Mutating a minibinder against ribosomal protein L35Ae

The target is the 50S ribosomal protein L35Ae from a Nitrososphaeria archaeon.

Target sequence: MAWLIGYVLSERFKRSGRSKKKKDYILDFPGVNDKETASLLVGREIEYRDNFVRVEGKIVRTHGVRGRVRARFTKPLPGGFWKGKVYLRVDKPVLEVAKYVEGSYQTV

Starting binder: MSKELLRELIKLLRKFLIKTAKKIMDIMDEIEKVLNKMREEVRKKGDGEEGRRKIERIDEIEIEAEELAIAIKNGLEKEVEKIVEIIKEELKQ

Every structure and outcome here comes from computer prediction, with nothing measured in a lab.

The first variant, M28N+E77Q, is predicted to bind more weakly than the start, which remains the running best. On binder helix 1, M28 rests against target R61, whereas N28 trades that packing for a backbone hydrogen bond. On helix 2, E77 forms a salt bridge with target R44, which the uncharged Q77 only grazes. Either loss could be responsible, since the mutations arrive together.

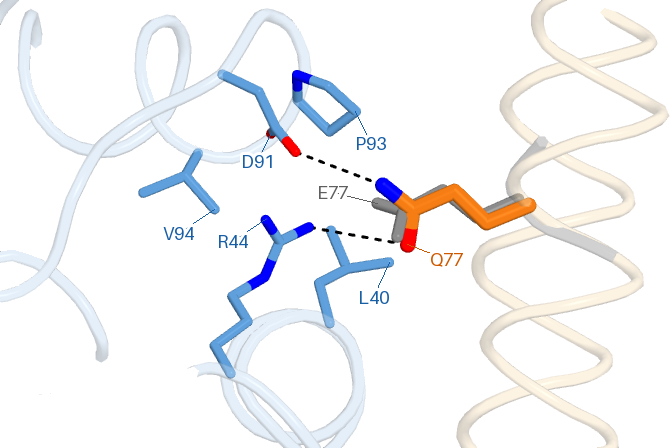
Binder E77Q near target L40, R44, D91 and P93, with the old side chain in gray, the new one in orange and target residues in blue. These views use one predicted model apiece and draw its polar contacts as dashes; only those that persist from model to model count as bonds in the text.

E32D+E56M scores below the running best and is dropped. Binder E32, on helix 1, forms salt bridges with target R12, R61 and R70. Aspartate has the same charge but is one carbon shorter, and it reaches only R61. Binder E66 also loses its bridge to that arginine. Position 56 makes no lasting target contact with either side chain, so a poorer fit among the arginines is a plausible cause.

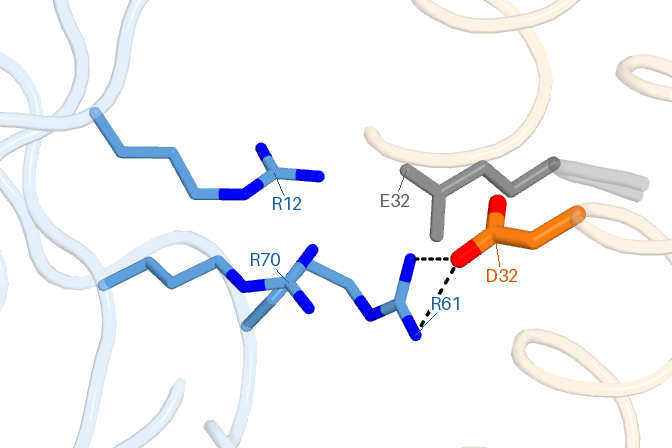
Binder E32D with target R12, R61 and R70.

R14Y+G51A is predicted to boost binding and becomes the running best. On helix 1, Y14 gives up the arginine's salt bridge to target E96 but lies against both E96 and V97. Nearby, binder K11 gains contact with target Y100, and binder I18 with target V97. The aromatic ring probably suits this partly hydrophobic surface. A51, like the glycine, has no stable target contact, though alanine favors helices and may contribute by steadying helix 2.

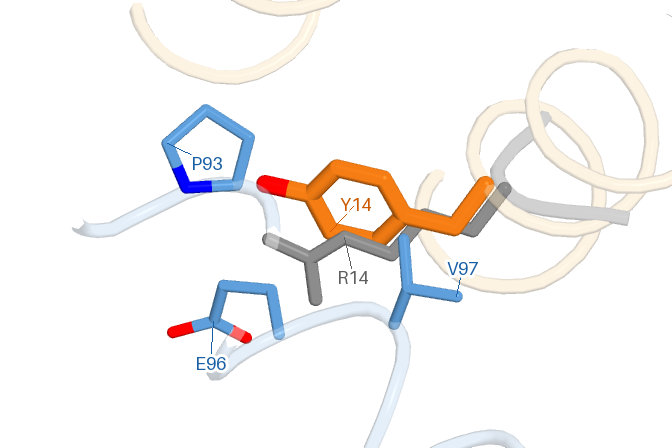
Binder R14Y with target P93, E96 and V97.

L12F+A21V is expected to be a weaker binder, and neither helix 1 mutation is kept. Position 12 has no persistent target contact, and position 21 touches target S39 before and after. Farther away, binder E85 loses a salt bridge to target K92. Valine's branching close to the backbone is unfavorable in helices, but the local contacts do not explain the result.

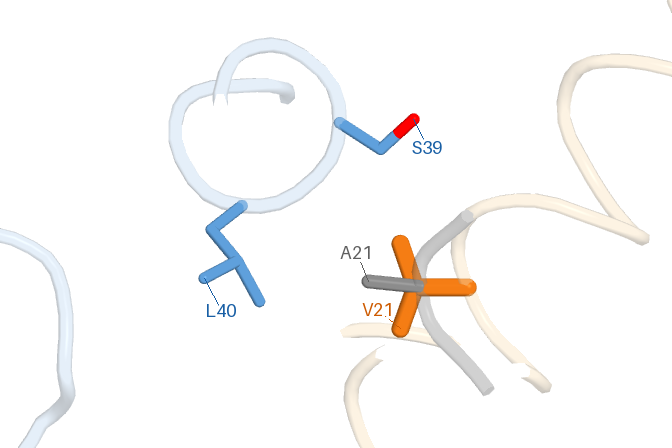
Binder A21V beside target S39 and L40.

K73M+E81M scores above the running best and replaces it. On helix 2, K73 hydrogen-bonds to the backbone of target L40 and V42 but holds its positive charge near target R44. M73 gives up those bonds and only brushes target S39 and V42, so relief of repulsion may outweigh the loss. M81 keeps the glutamate's contact with target P93, offering a nonpolar partner for the proline ring. Binder Y14 also gains a hydrogen bond to target E96, and binder L17 meets target V97. Neither mutation can be credited alone.

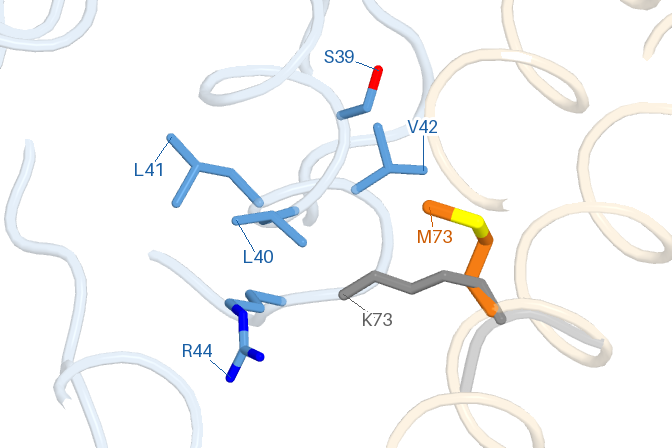
Binder K73M with target S39, L40, V42 and R44.

A21K+I63D is predicted to be neutral, so the running best stands. K21 extends from target S39 to L40, but brings a positive charge near target R44. On helix 2, D63 exchanges the isoleucine's packing against target K22 for salt bridges with target K14, K22 and R72. Gains and costs may cancel, or neither may matter much.

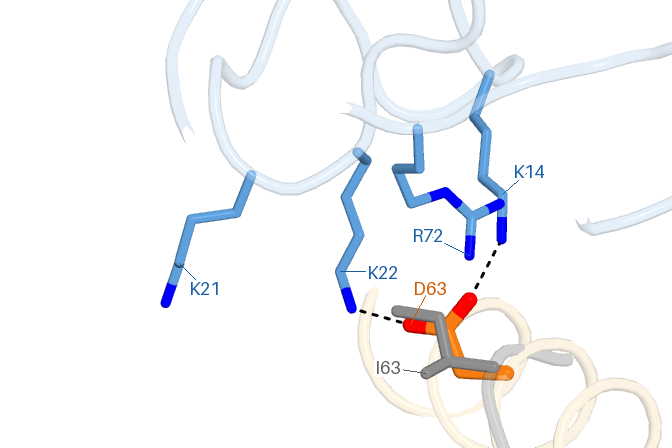
Binder I63D among target K14, K21, K22 and R72.

E32M+N74K scores level with the running best and is set aside. M32 loses the bridges to target R12, R61 and R70 but lies along R61, while K74 on helix 2 settles against target G43, which the asparagine only skims. The bridges from position 32 thus seem dispensable in this combination, perhaps because new packing compensates in a way that aspartate cannot.

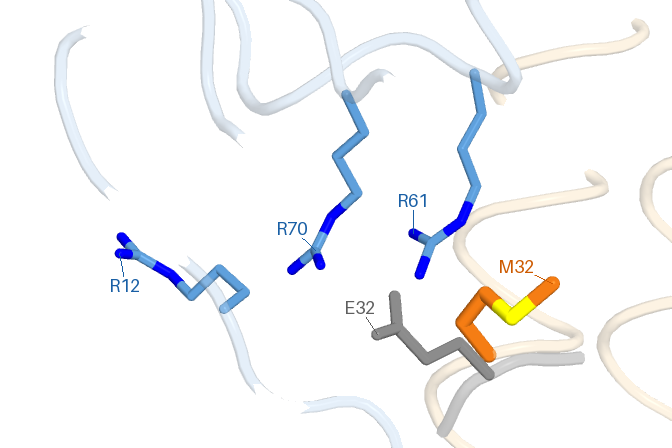
Binder E32M with target R12, R61 and R70.

M25H on its own is predicted to diminish binding and is discarded. In the middle of helix 1, M25 nestles among target S39, V42, R61 and T62. Histidine keeps these contacts except for R61, and binder I70 shifts from target V60 to V42. A flexible, nonpolar chain probably fills this site better than a rigid, more polar ring.

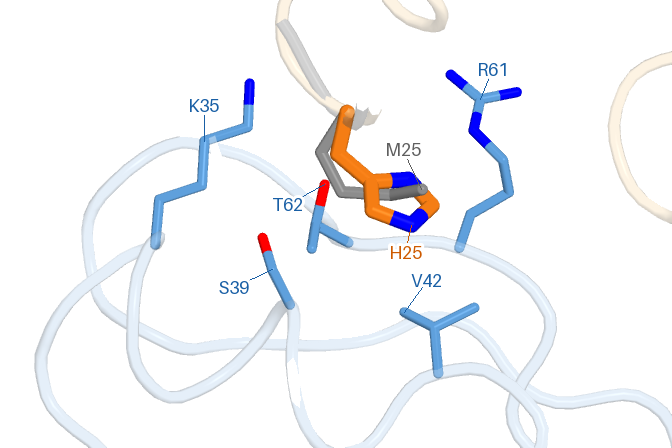
Binder M25H with target K35, S39, V42, R61 and T62.

With E40M, predicted binding is essentially unchanged, and the mutation is not kept. Binder E40, late in helix 1, has no consistent target partner, and methionine makes only glancing contact with target loop residue R15. There seems little to gain from a nonpolar side chain that finds so little surface to cover.

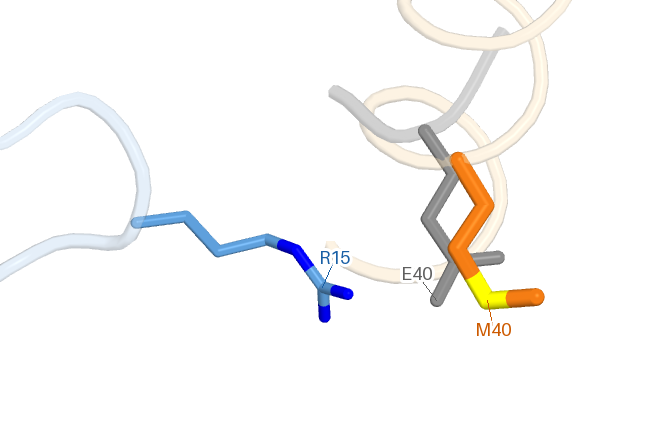
Binder E40M near target R15.

D59N is also predicted to be neutral and is left behind. Aspartate and asparagine at this helix 2 position both just reach target S16. Removing the charge breaks no salt bridge with the target, which may be why it matters so little.

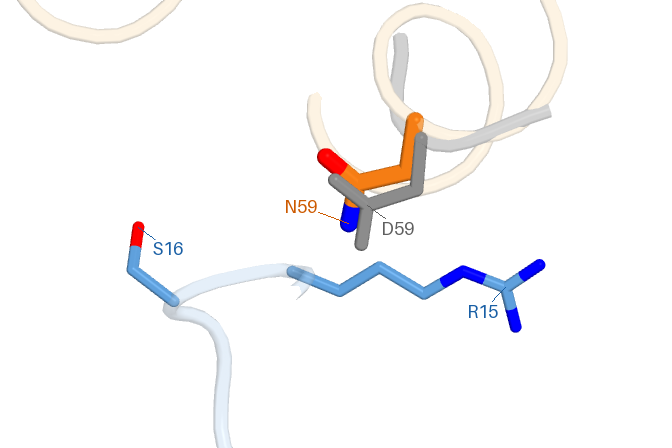
Binder D59N near target R15 and S16.

K15R+R43D scores about the same as the running best, which stays in place. On helix 1, binder R15 packs against and hydrogen-bonds to target Y100, which the lysine hardly reaches. Binder D43 replaces a hydrogen bond to the backbone of target R15 with one to target S16 and a salt bridge to target R18. Meanwhile, binder E67 loses its bridge to target K58. Attractive new contacts need not add up to a better prediction.

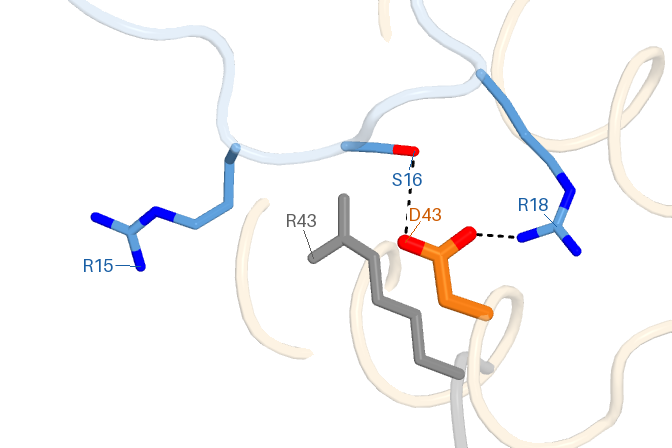
Binder R43D with target R15, S16 and R18.

L17M+M28L is expected to bind about as well as the running best and is not adopted. Both helix 1 positions keep their partners: M17 sits against target V97, and L28 against target R61, with an added backbone hydrogen bond. These similarly sized hydrophobic residues appear interchangeable here, preserving packing that the earlier N28 loses.

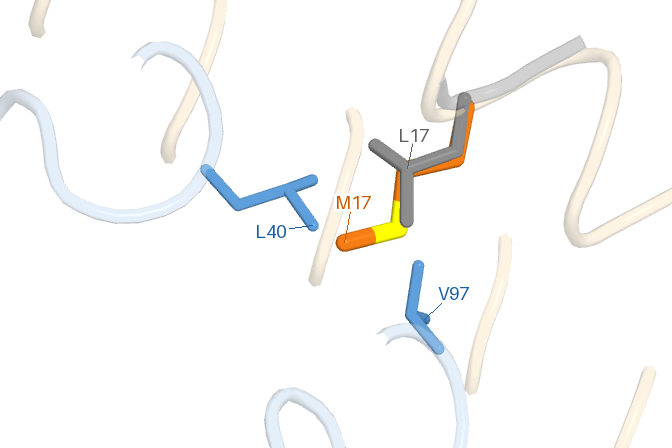
Binder L17M with target L40 and V97.

I55E+I63L leaves predicted binding, and the running best, unchanged. On helix 2, I55 leans on target S16 and I63 on target K22. Their replacements make only faint contact, E55 with target S16 and L63 with target K14 and R72. This suggests that the packing of these isoleucines contributes little.

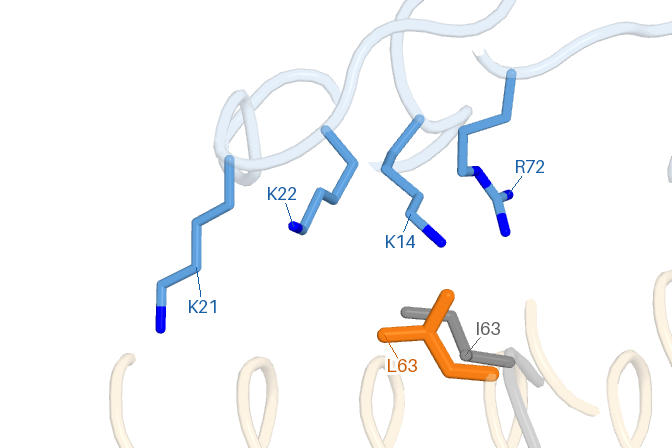
Binder I63L among target K14, K21, K22 and R72.

E62M+E66Q is predicted to be deleterious and is rejected. On helix 2, E62 pairs with target K14, and E66 with target R61 and R72. The mutations erase these salt bridges, although Q66 still rests on R61 and no longer puts a negative charge near target D24. This basic patch seems to favor acidic partners, though the share of each glutamate is unknown.

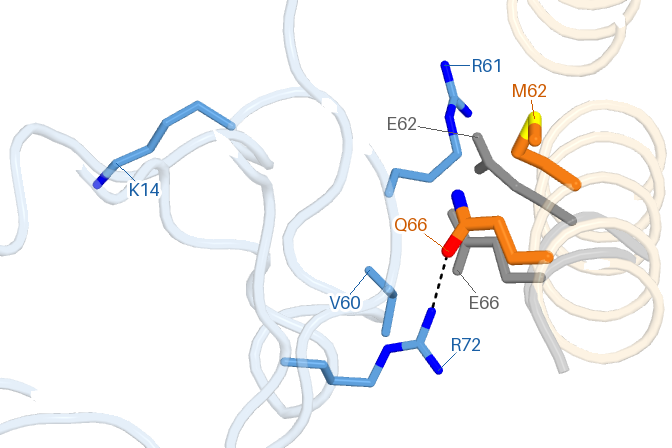
Binder E66Q and E62M with target K14, V60, R61 and R72.

K15R+R52Q scores on a par with the running best and is not carried forward. Q52, on helix 2, removes a positive charge near target R18 without forming a lasting contact. This time binder R15 has no stable target partner, so its earlier hydrogen bond to target Y100 looks unreliable.

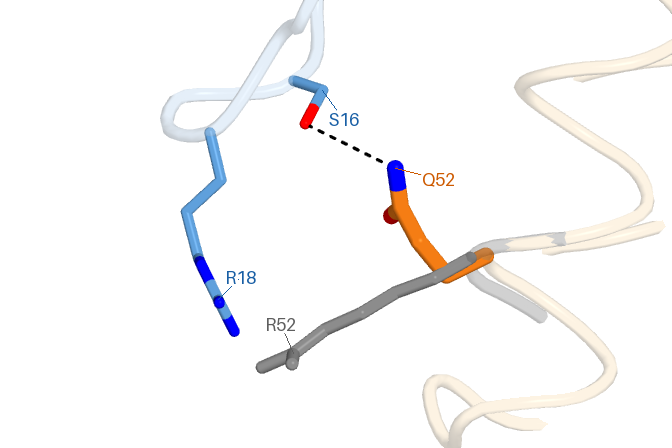
Binder R52Q near target S16 and R18.

The A21L variant is predicted to bind more tightly and becomes the running best. Alanine touches only target S39, whereas leucine also reaches target L40. Binder M73 settles onto target S39 and V42, while binder M25 lets go of S39. Length combined with a nonpolar tip is the likely advantage: valine does not reach L40, and lysine reaches it but carries charge toward target R44. Both of those comparisons, however, include a second mutation.

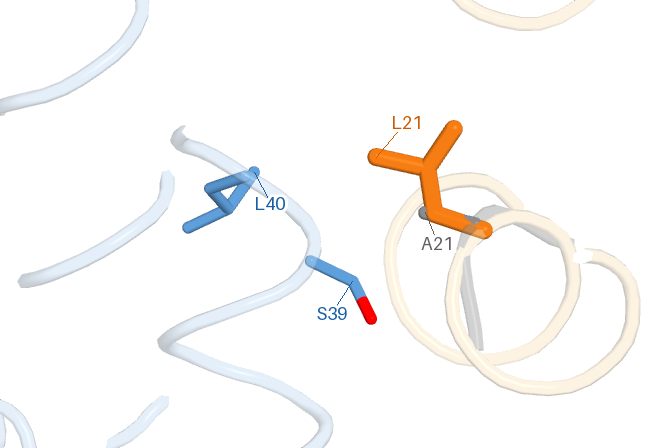
Binder A21L beside target S39 and L40.

The overall best design carries R14Y+A21L+G51A+K73M+E81M. It scores far above the start, and its interface is predicted with confidence.

Final binder: MSKELLRELIKLLYKFLIKTLKKIMDIMDEIEKVLNKMREEVRKKGDGEEARRKIERIDEIEIEAEELAIAIMNGLEKEVMKIVEIIKEELKQ

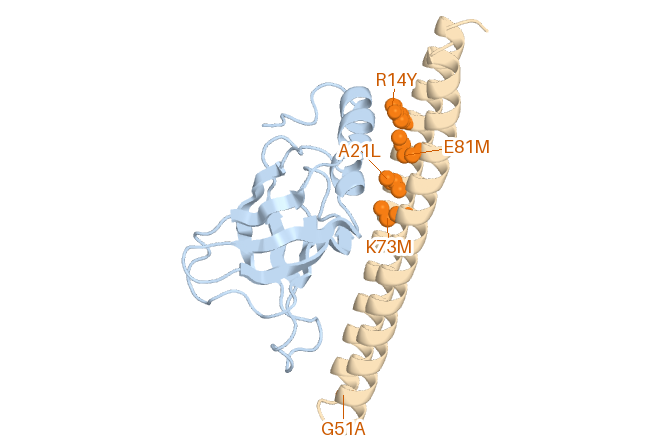
The whole final complex, with the target in pale blue, the binder in pale orange and side chains that differ from the start as orange spheres.

For this target, the predictions favor hydrophobic packing alongside a set of acidic side chains. On binder helix 1, they favor tyrosine at 14 against target E96, V97 and Y100, leucine at 21 against target S39 and L40, and methionine at 25 among target V42, R61 and T62. Binder position 28 accepts methionine or leucine. On helix 2, the preferred design has methionines at 73, by target S39 and V42, and at 81, by target P93. The evidence is cleanest for L21 and M25, where single mutations isolate the effect. Binder I18 and I70 add packing but are untested.

The predictions also favor keeping acids opposite the target's basic residues, especially the binder pair E62 and E66, with E66 facing target R61 and R72. Binder E32 bridges target R12, R61 and R70, though methionine is tolerated there alongside N74K, and binder E77 pairs with target R44. The modelled results argue against histidine at binder position 25 and against neutralizing 62 and 66 together. Less certainly, they disfavor valine at 21, asparagine at 28, aspartate at 32, glutamine at 77 and positive charge near target R44. Extra contacts with the target loop around R15 and S16 bring no predicted gain.